A protein surface that mixes charges, exposed backbone and greasy side chains poses a double problem: a binder must cover the nonpolar patches while giving each polar group it buries a partner in place of water. The target here, a bacterial cysteine-rich domain-containing protein, presented such a surface to a nanobody. All structures and binding changes described below were predicted by computation, not measured.

Target sequence: MHPLIDKQTVKLIRQTGATFANAPDRKEILEQHGLPCDQKAENVIVTGCQILPAMPRVLQALAWVFDRAGFSYTFLSEEYCCGNNLYRPAIKAKDQEALAECQDLSKAFVEQNINKARQLGASRLVIFCSPCYPIYKHAFPDENIVFYPTAIEECLPSLERDMDIDYYAGCYRLHKKFAPVPMDLKGVSKCFSKIKGLGVHSISAPQCCYKPEGAAHMMNSVQTRTMVHVCTGCYFQALMNAPKDEKEPLNILMLPEFIDNILQEAKS

Starting nanobody: QVQLVESGGALVQPGGSLRLSCAASGFTFRFWESRWYRQAPGKEREWVAGMNPFTGSTSYEDSVKGRFTISRDDARNTVYLQMNSLKPEDTAVYYCNVIGDFGYWGQGTQVTVSS

Here is the predicted structure of the unmutated complex.
């Protein structure tokens, strides 16, 4: 194994599918939150490693959006990490041999999830984890793989809601460094366009939000009381960098939560 | 800029104790797994300890179980490695690493255990 590749992370992904020891039991979390797992379905939802144990309510919101539309989906009780966290040393060193080996490891990891999806009769994978998307598309370009806002858009009727939001578009320049595959962001624009009266202020990401300057730019660019995120990592950064002790705190949401809120209000 | 600053490495006698620190700037440890690694002269870097960011559950390499303890102070944004009952085979450069979207490494701190 190339010296730039973290052997411990590879070992853990091979053994458990997760990047950390003693990972929370995915099946227990899914069941506690009423999320279907390992069922026959047209779509398998690939969550990534972080969102389910950290913020399962985001996936509940996604599930509620899907359920309203009769969308056929399931989660996996055993899901392998795509291995995107292995890539940084190779990217930083501009080491093409190390990068190629990371991509080969990722292919083996994501193939596990594809095979499980086939066993469940699924014809499509819906990727929730944004850095995973280019990895899946690069490894298996002929498989039916979409980024999750596309699936949300398929579930949306025409809606009306007179409000303004901030949308943090994210920095996808780093995702291109995982694989030469662009992010599929058309679903985000299409979701917003189905909501008449929605004003969207898009916040650009000139720097990664994991850098202090990028986090500051993100928070200083807010113009409304609602900030919508598509990427789990950006969502976590917004939560950590939101001003504390405000009387009216910024409402920081992932896209599924925002859409679920709009759908709930439309019923009344 | 993201930085991990390690400290606490020293020369100690066998049976001694040390506490290593890893202070982060530019990000927080809260959502990300923290790990300690070590590299002895002429050997590969090996994993020593890790902490699950969601449950706080800890894990250890077999040769350090019961002697080493990883911990985290969210208020100080710092991860620690408490090393007790130190042995000559614990001599190494110790590295902090944070597992996230991109994996971040510290610069390392030298621990020498010699009689």
């Amino acid at each position: 194994m190339h010296p730039l590749i973290d052997k411990q992370t590879v070992k853990l992904i091979r053994q458990t599918g997760a990047t950390f020891a003693n990972a929370p039991d995915r099946k227990e979390i899914l069941e506690q939150h009423g999320l279907p797992c390992d069922q026959k379905a047209e779509n398998v939802i690939v969550t990534g490693c972080q969102i389910l144990p950290a913020m399962p309510r985001v996936l509940q919101a996604l599930a509620w959006v899907f359920d309203r539309a009769g969308f056929s989906y399931t989660f996996l009780s055993e899901e392998y990490c795509c291995g995107n966290n292995l890539y940084r040393p190779a990217i930083k060193a501009k080491d093409q041999e190390a990068l190629a080996e990371c991509q080969d490891l990722s292919k083996a990891f994501v193939e596990q999830n594809i095979n499980k999806a086939r066993q469940l009769g699924a014809s499509r994978l819906v990727i929730f984890c944004s850095p995973c998307y280019p990895i899946y598309k690069h490894a298996f370009p002929d498989e039916n793989i979409v980024f999750y806002p596309t699936a949300i858009e398929e579930c949306l009727p025409s809606l009306e809601r007179d409000m303004d939001i901030d949308y943090y578009a994210g920095c996808y320049r780093l995702h291109k460094k995982f694989a030469p595959v662009p992010m599929d962001l058309k679903g985000v624009s299409k979701c917003f366009s189905k909501i008449k009266g929605l004003g969207v202020h898009s916040i650009s990401a000139p720097q990664c939000c994991y850098k202090p300057e990028g986090a500051a730019h993100m928070m200083n660019s807010v113009q409304t009381r609602t900030m919508v995120h598509v990427c789990t990592g950006c969502y976590f950064q917004a939560l950590m960098n939101a001003p504390k002790d405000e009387k009216e705190p910024l409402n920081i949401l992932m896209l599924p939560e925002f859409i679920d809120n709009i759908l709930q209000e439309a019923k009344s | 800029q993201v930085q991990l600053v390690e400290s606490g490495g020293a020369l100690v006698q066998p049976g001694g104790s040390l506490r290593l620190s890893c202070a982060a700037s530019g990000f927080t440890f809260r959502f990300w797994e923290s790990r300690w690694y070590r590299q002895a002269p002429g050997k590969e870097r090996e994993w020593v300890a890790g902490m699950n960011p969601f449950t706080g559950s800890t894990s250890y390499e077999d040769s350090v179980k019961g002697r080493f303890t990883i911990s985290r102070d969210d208020a100080r944004n710092t991860v620690y490695l408490q090393m007790n009952s130190l042995k000559p085979e614990d001599t190494a450069v110790y590295y902090c690493n944070v597992i996230g979207d991109f994996g971040y490494w510290g610069q390392g701190t030298q621990v020498t255990v010699s009689s």

Numbering runs sequentially along each chain, without an antibody scheme. Initially, the binder's first binding loop, CDR1, reached both a polar patch around target Asp6 and a hydrophobic one around Phe236. CDR2 lay against target Phe20 and Asn22, and CDR3 against Asn85, Arg88 and Tyr210. Each candidate was made from the running best and compared with it.

## Candidate 1

Arg35Val, Ser57Gly and Ser59Arg together were predicted to diminish binding greatly. Binder Arg35 had formed a salt bridge with target Asp6 and hydrogen bonds to Thr9 and the Thr19 backbone, none of which a valine side chain can make. That loss was a plausible cause, although the CDR2 substitutions could have contributed, and no reliable complex emerged.

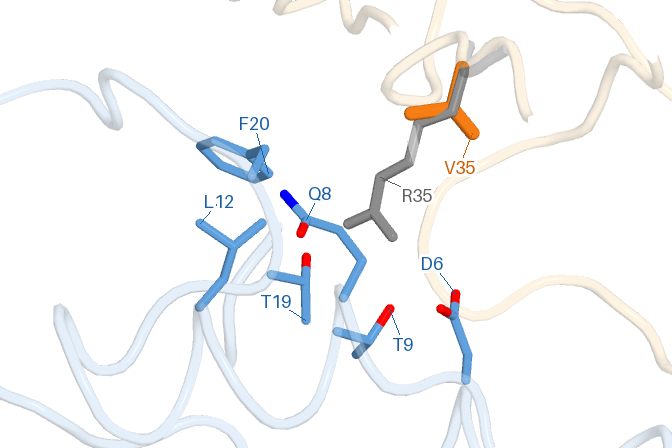
Arg35Val is overlaid on the earlier pose, with the old side chain gray, the new one orange and target residues, including Asp6, Thr9 and Thr19, blue. The close-ups each come from a single predicted structure, whose polar contacts are dashed; the text follows the consensus of the predictions, so the two can differ.

## Candidate 2

With Phe31Leu, Asn52Phe and Tyr104Leu, predicted affinity decreased sharply. Binder Phe31 had rested against target Phe236 and Met240, Asn52 had hydrogen-bonded to the target's Asn22 backbone, and Tyr104 had made only glancing contact. Reduced hydrophobic coverage or crowding in CDR2 could explain the result, but the binder's placement was uncertain.

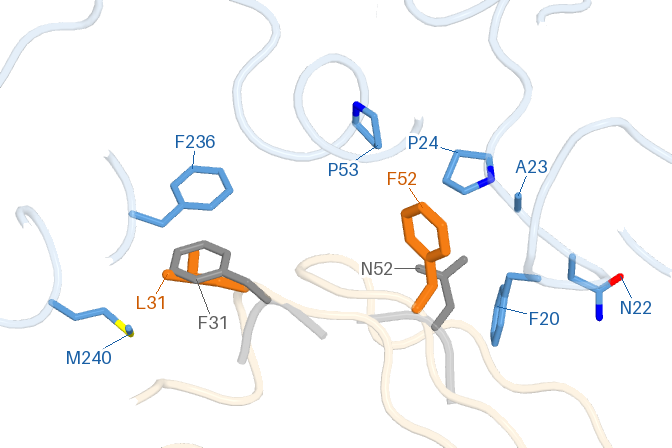
Asn52Phe and Phe31Leu are shown with target Phe20, Asn22, Phe236 and Met240.

## Candidate 3

Pairing Asn52Phe with Phe102Ser gave a large predicted loss. No dependable pose resulted. Serine removed a CDR3 ring that had lain against target Arg88 and Phe178, while the recurrence of Asn52Phe suggested, without proving, that a bulky ring fitted poorly beside the target backbone.

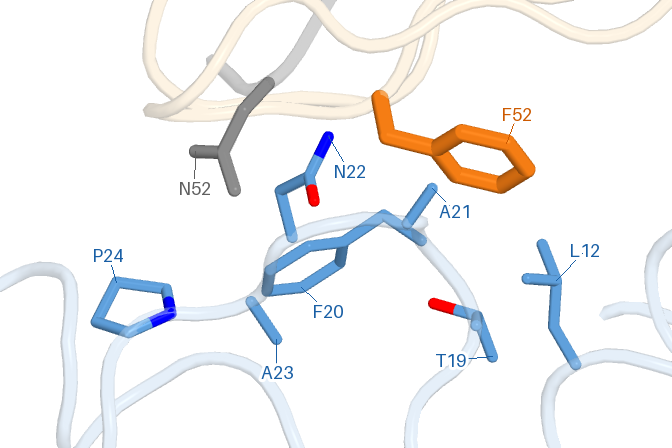
Asn52Phe appears beside target Phe20, Ala21 and Asn22.

## Candidate 4

Arg35Gln and Asp101Tyr sent computed binding down steeply. Glutamine can form hydrogen bonds but has no charge to offer target Asp6, and tyrosine replaced a small CDR3 acid that had hydrogen-bonded to target Tyr210. Either could have mattered, and the new contacts were unresolved.

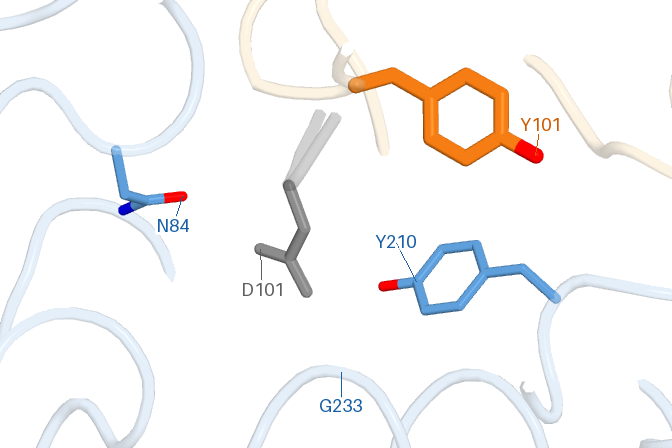
Asp101Tyr is superimposed on the earlier pose near target Asn84, Tyr210 and Gly233.

## Candidate 5

The candidate carrying Arg35Glu and Phe102Leu was predicted to bind far worse. It could not be placed reliably, but in the original arrangement glutamate would have faced target Asp6, probably turning attraction into repulsion. Leucine kept binder position 102 hydrophobic and was chemically the milder change.

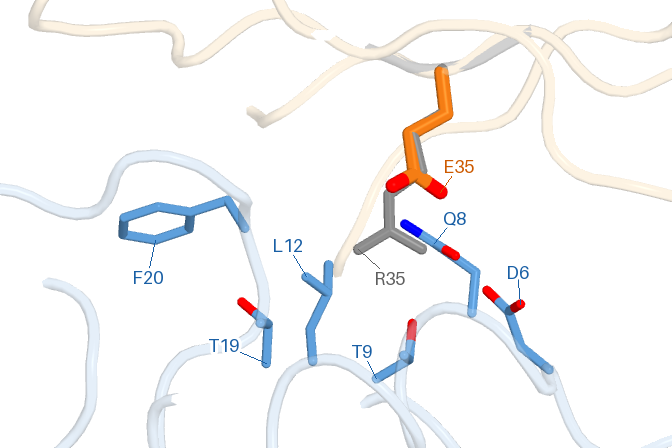
Arg35Glu is laid onto the earlier pose beside target Asp6, Thr9 and Thr19.

## Candidate 6

Gly103Glu alone was predicted to diminish binding. This CDR3 glycine had only grazed target Asn85 and Arg88. An acid near arginine might seem favorable, but the loop may have needed glycine's small size or flexibility; without a trustworthy pose, the cause stayed open. The starting design remained the running best.

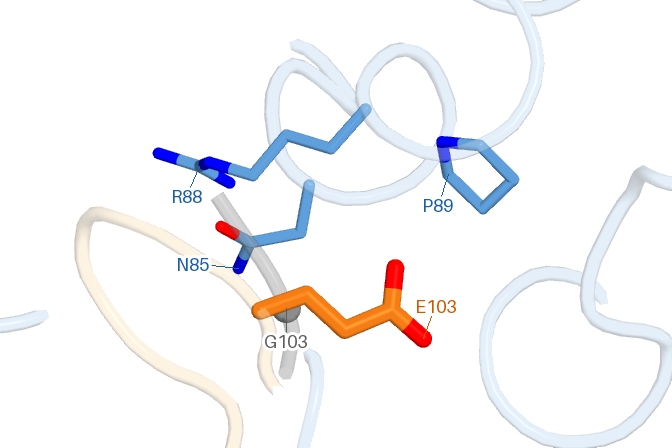
Gly103Glu is shown near target Asn85, Arg88 and Pro89.

## Candidate 7

Ile99Val, Phe102Leu and Tyr104Trp, all in CDR3, produced a predicted gain and were carried forward. Val99 kept the contact with target Asn85. Leu102 only brushed target Arg88, but Trp104 now lay against it, perhaps because a broad indole suits arginine's flat, charged end. Elsewhere, binder Asp101 gained contact with target Pro131, and binder Asn52 lost its hydrogen bond. No single substitution could be credited, although the presence of Leu102 here pointed to Arg35Glu as the liability in candidate 5.

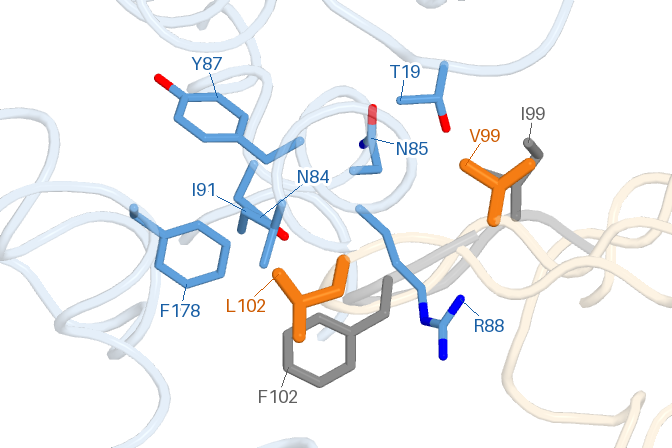
Phe102Leu and Ile99Val appear with target Asn85, Arg88 and Phe178.

## Candidate 8

Predicted affinity decreased greatly with Trp32Met and Gly50Ala. In CDR1, Trp32 had spanned target Gln50, Tyr210, Gly233 and Phe236, a surface that slender methionine probably could not cover. Alanine might also have crowded CDR2 near target Phe20, but no clear binding arrangement emerged to distinguish these explanations.

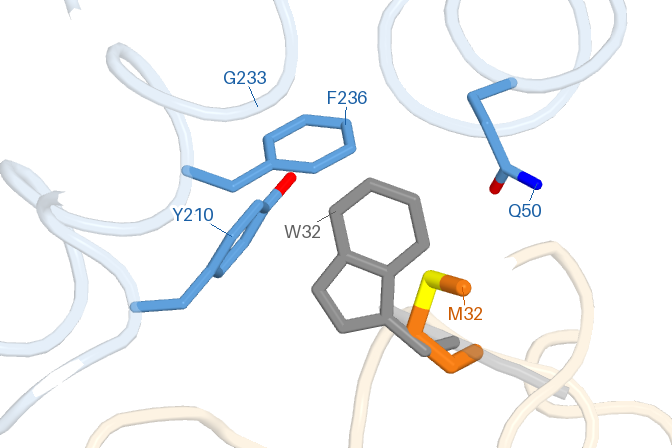
Trp32Met is overlaid on the earlier pose among target Gln50, Tyr210, Gly233 and Phe236.

## Candidate 9

Trp32Leu, Glu33Leu and Gly100Leu brought a large predicted loss. The binder again gave up its CDR1 indole, along with the Glu33 hydrogen bond to target Thr19, and gained bulk near target Asn84 and Asn85. The pose was uncertain, and any of these changes could have been responsible.

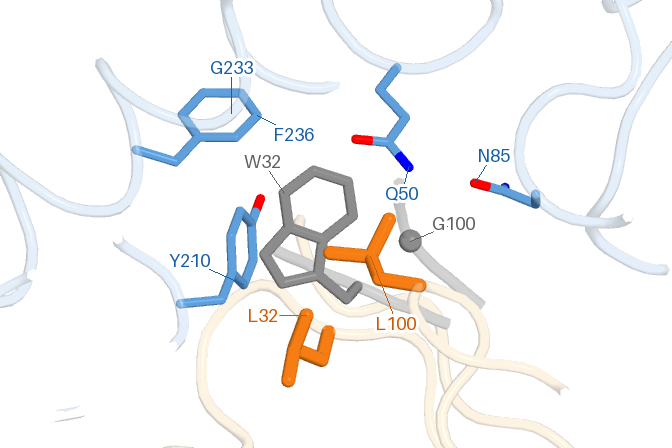
Trp32Leu and Gly100Leu are shown with target Gln50, Asn85, Tyr210 and Phe236.

## Candidate 10

Gly26Ser was predicted to boost binding and joined the running best. This CDR1 position kept its backbone hydrogen bond to target Gln237, while the new side chain bonded to the Tyr210 backbone and touched Pro212. Binder Gln3 also gained a bond to that backbone, and binder Asn52 recovered its own to target Asn22. The small hydroxyl plausibly helped secure this edge of the interface.

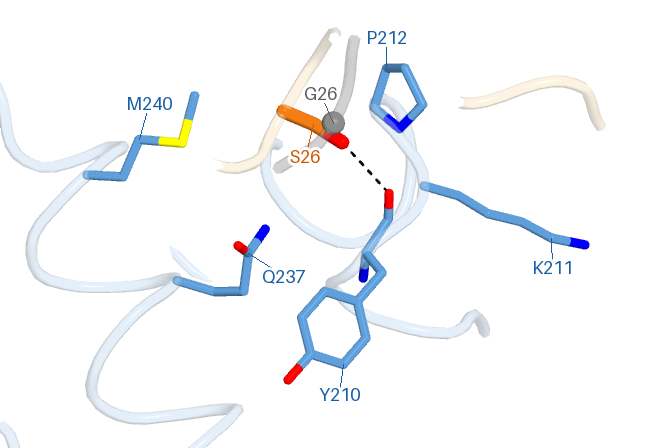
Gly26Ser appears beside target Tyr210, Pro212 and Gln237.

## Candidate 11

Computed binding went down with Ser26Ile, Leu102Ile and Trp104Val. Ile26 lay along target Tyr210, Lys211 and Pro212 but lacked serine's side-chain hydrogen bond. Ile102 preserved contact with target Tyr210, whereas Val104 no longer reached the target consistently, and the binder's Asn52 bond disappeared. The added packing apparently failed to repay these losses.

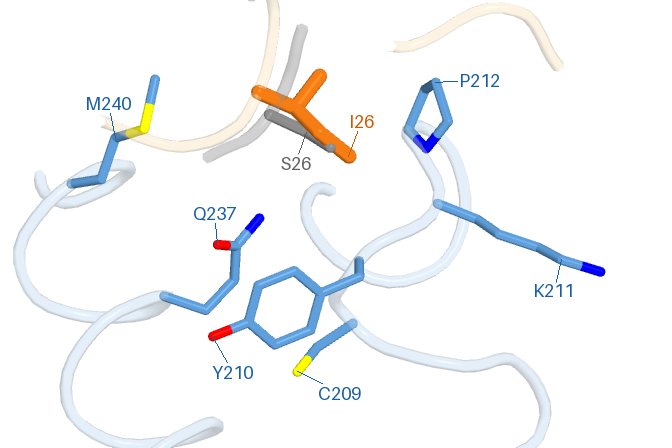
Ser26Ile is shown with target Tyr210, Lys211, Pro212 and Gln237.

## Candidate 12

Phe31Ile, Arg35His and Asn52Ile were predicted to diminish binding severely. They removed a ring from target Met55 and Phe236, offered target Asp6 a shorter, mostly neutral partner, and put hydrocarbon beside the Asn22 backbone. No credible complex resulted, and the effects could not be separated.

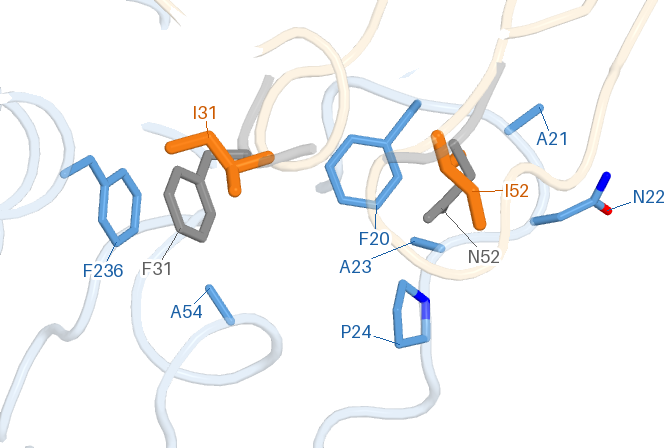
Phe31Ile and Asn52Ile are superimposed on the earlier pose with target Phe20, Asn22, Ala54 and Phe236.

## Candidate 13

A large predicted loss followed Ser26Thr, Arg35Lys and Val99Asp. Threonine reproduced serine's contacts, although binder Gln3 lost its hydrogen bond. Lys35 still bonded to target Thr9 and Thr19 but, despite its charge, lost the Asp6 salt bridge, suggesting that arginine's reach and forked shape mattered. Asp99 gained hydrogen bonds to target Thr19 and Asn85, though stripping water from its charge may have cost more than they returned.

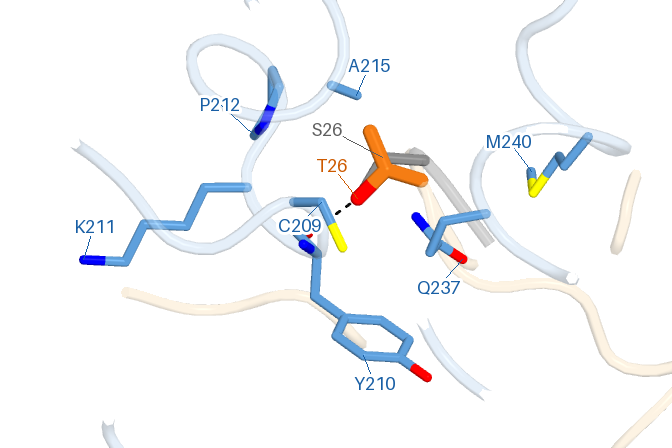
Ser26Thr appears near target Tyr210, Pro212 and Gln237.

## Candidate 14

Thr28Tyr left predicted affinity essentially unchanged and was not kept. Both side chains rested on target Met240, so the larger ring apparently added little at this CDR1 position. Elsewhere, gains such as a bond from binder Asp101 to target Tyr210 accompanied losses such as the contact of binder Phe54 with target Phe20.

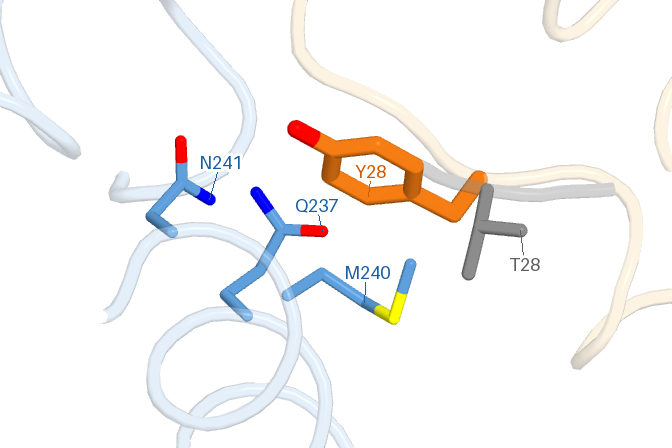
Thr28Tyr is shown beside target Gln237, Met240 and Asn241.

## Candidate 15

With Ser26Gly and Gly100Ala, predicted affinity increased greatly, giving a new running best. Position 26 retained only its backbone bond to target Gln237. Where Gly100 had scarcely met the target, Ala100 pressed against Tyr210. Binder Leu102 shifted from target Tyr210 to Asp6, Trp104 left target Arg88, and Phe31 and Glu33 gained contacts with target Met240 and Ala21, respectively.

Because position 26 had reverted, this design differed from candidate 7 only by Gly100Ala, which therefore accounted for its predicted advantage over that design. The methyl group may have filled a small gap while restraining CDR3.

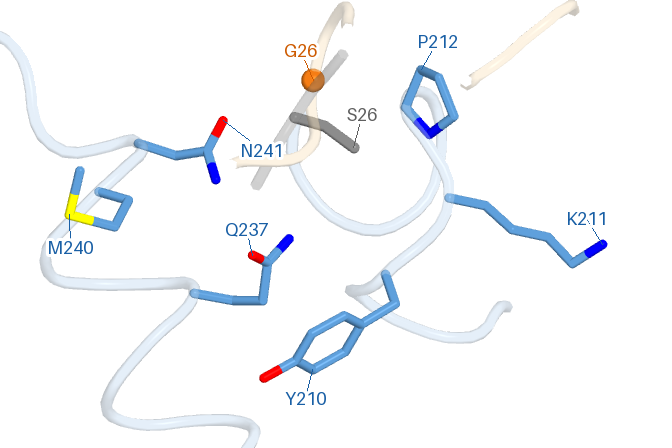
Ser26Gly appears with target Tyr210, Pro212 and Gln237.

## Candidate 16

The Phe54Tyr candidate was predicted to bind worse and was set aside. Its CDR2 ring still touched target Phe20, Pro53 and Ala54, and its hydroxyl added a hydrogen bond to target Gln50, but binder Phe31 lost contact with target Met55. Accommodating a polar group in these greasy surroundings may have outweighed the new bond.

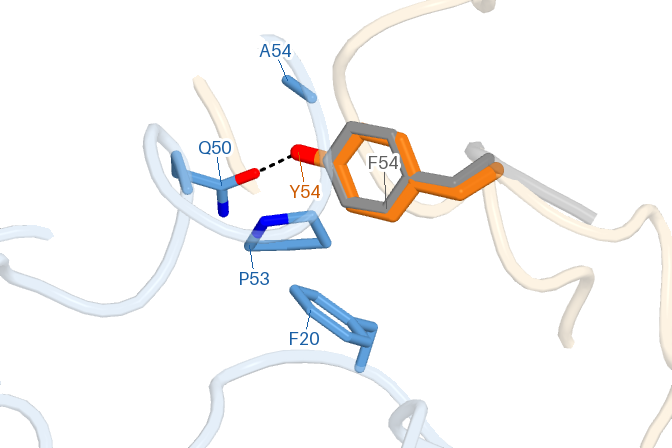
Phe54Tyr is shown among target Phe20, Gln50, Pro53 and Ala54.

## What the predictions favored

Candidate 15 was the overall best, predicted to bind far better than the start through a confidently modelled interface. It carried Ile99Val, Gly100Ala, Phe102Leu and Tyr104Trp.

Final nanobody: QVQLVESGGALVQPGGSLRLSCAASGFTFRFWESRWYRQAPGKEREWVAGMNPFTGSTSYEDSVKGRFTISRDDARNTVYLQMNSLKPEDTAVYYCNVVADLGWWGQGTQVTVSS

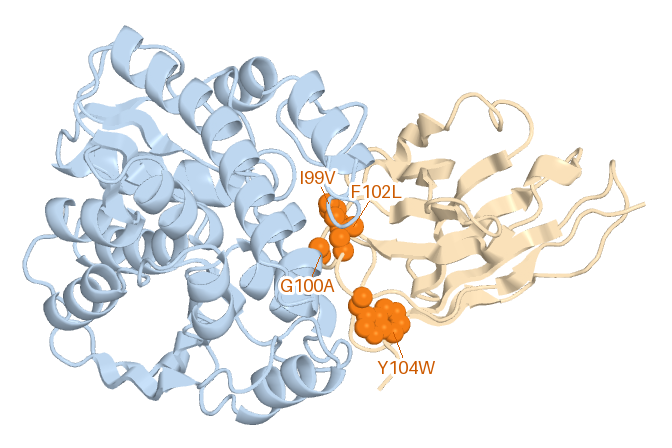
The final complex shows the target in pale blue and the binder in pale orange, with side chains that differ from the start as orange spheres.

The predictions favored a polar anchor flanked by aromatic packing. Binder Arg35 engaged target Asp6, Thr9 and Thr19, supported by framework Tyr37 at Asp6 and Glu44 at target Lys7. Binder Phe31 and Trp32 covered the target's Phe236 region, Glu33 and Phe54 met target Phe20, and compact Asn52 bonded to the neighboring backbone. Positions 31, 32, 33, 35 and 52 were never changed alone, so their individual importance remained an inference.

In CDR3, the clearest preference was alanine at 100, against target Tyr210, with Val99, Leu102 and Trp104 favored as a group. Serine at 26 helped when position 100 was glycine but was untested alongside Ala100, and position 28 accepted threonine or tyrosine. The predictions disfavored glutamate at 103 and tyrosine at 54, as well as combinations that replaced Arg35, removed the rings at 31 or 32, put a bulky hydrophobe at 52 or placed an acid at 99.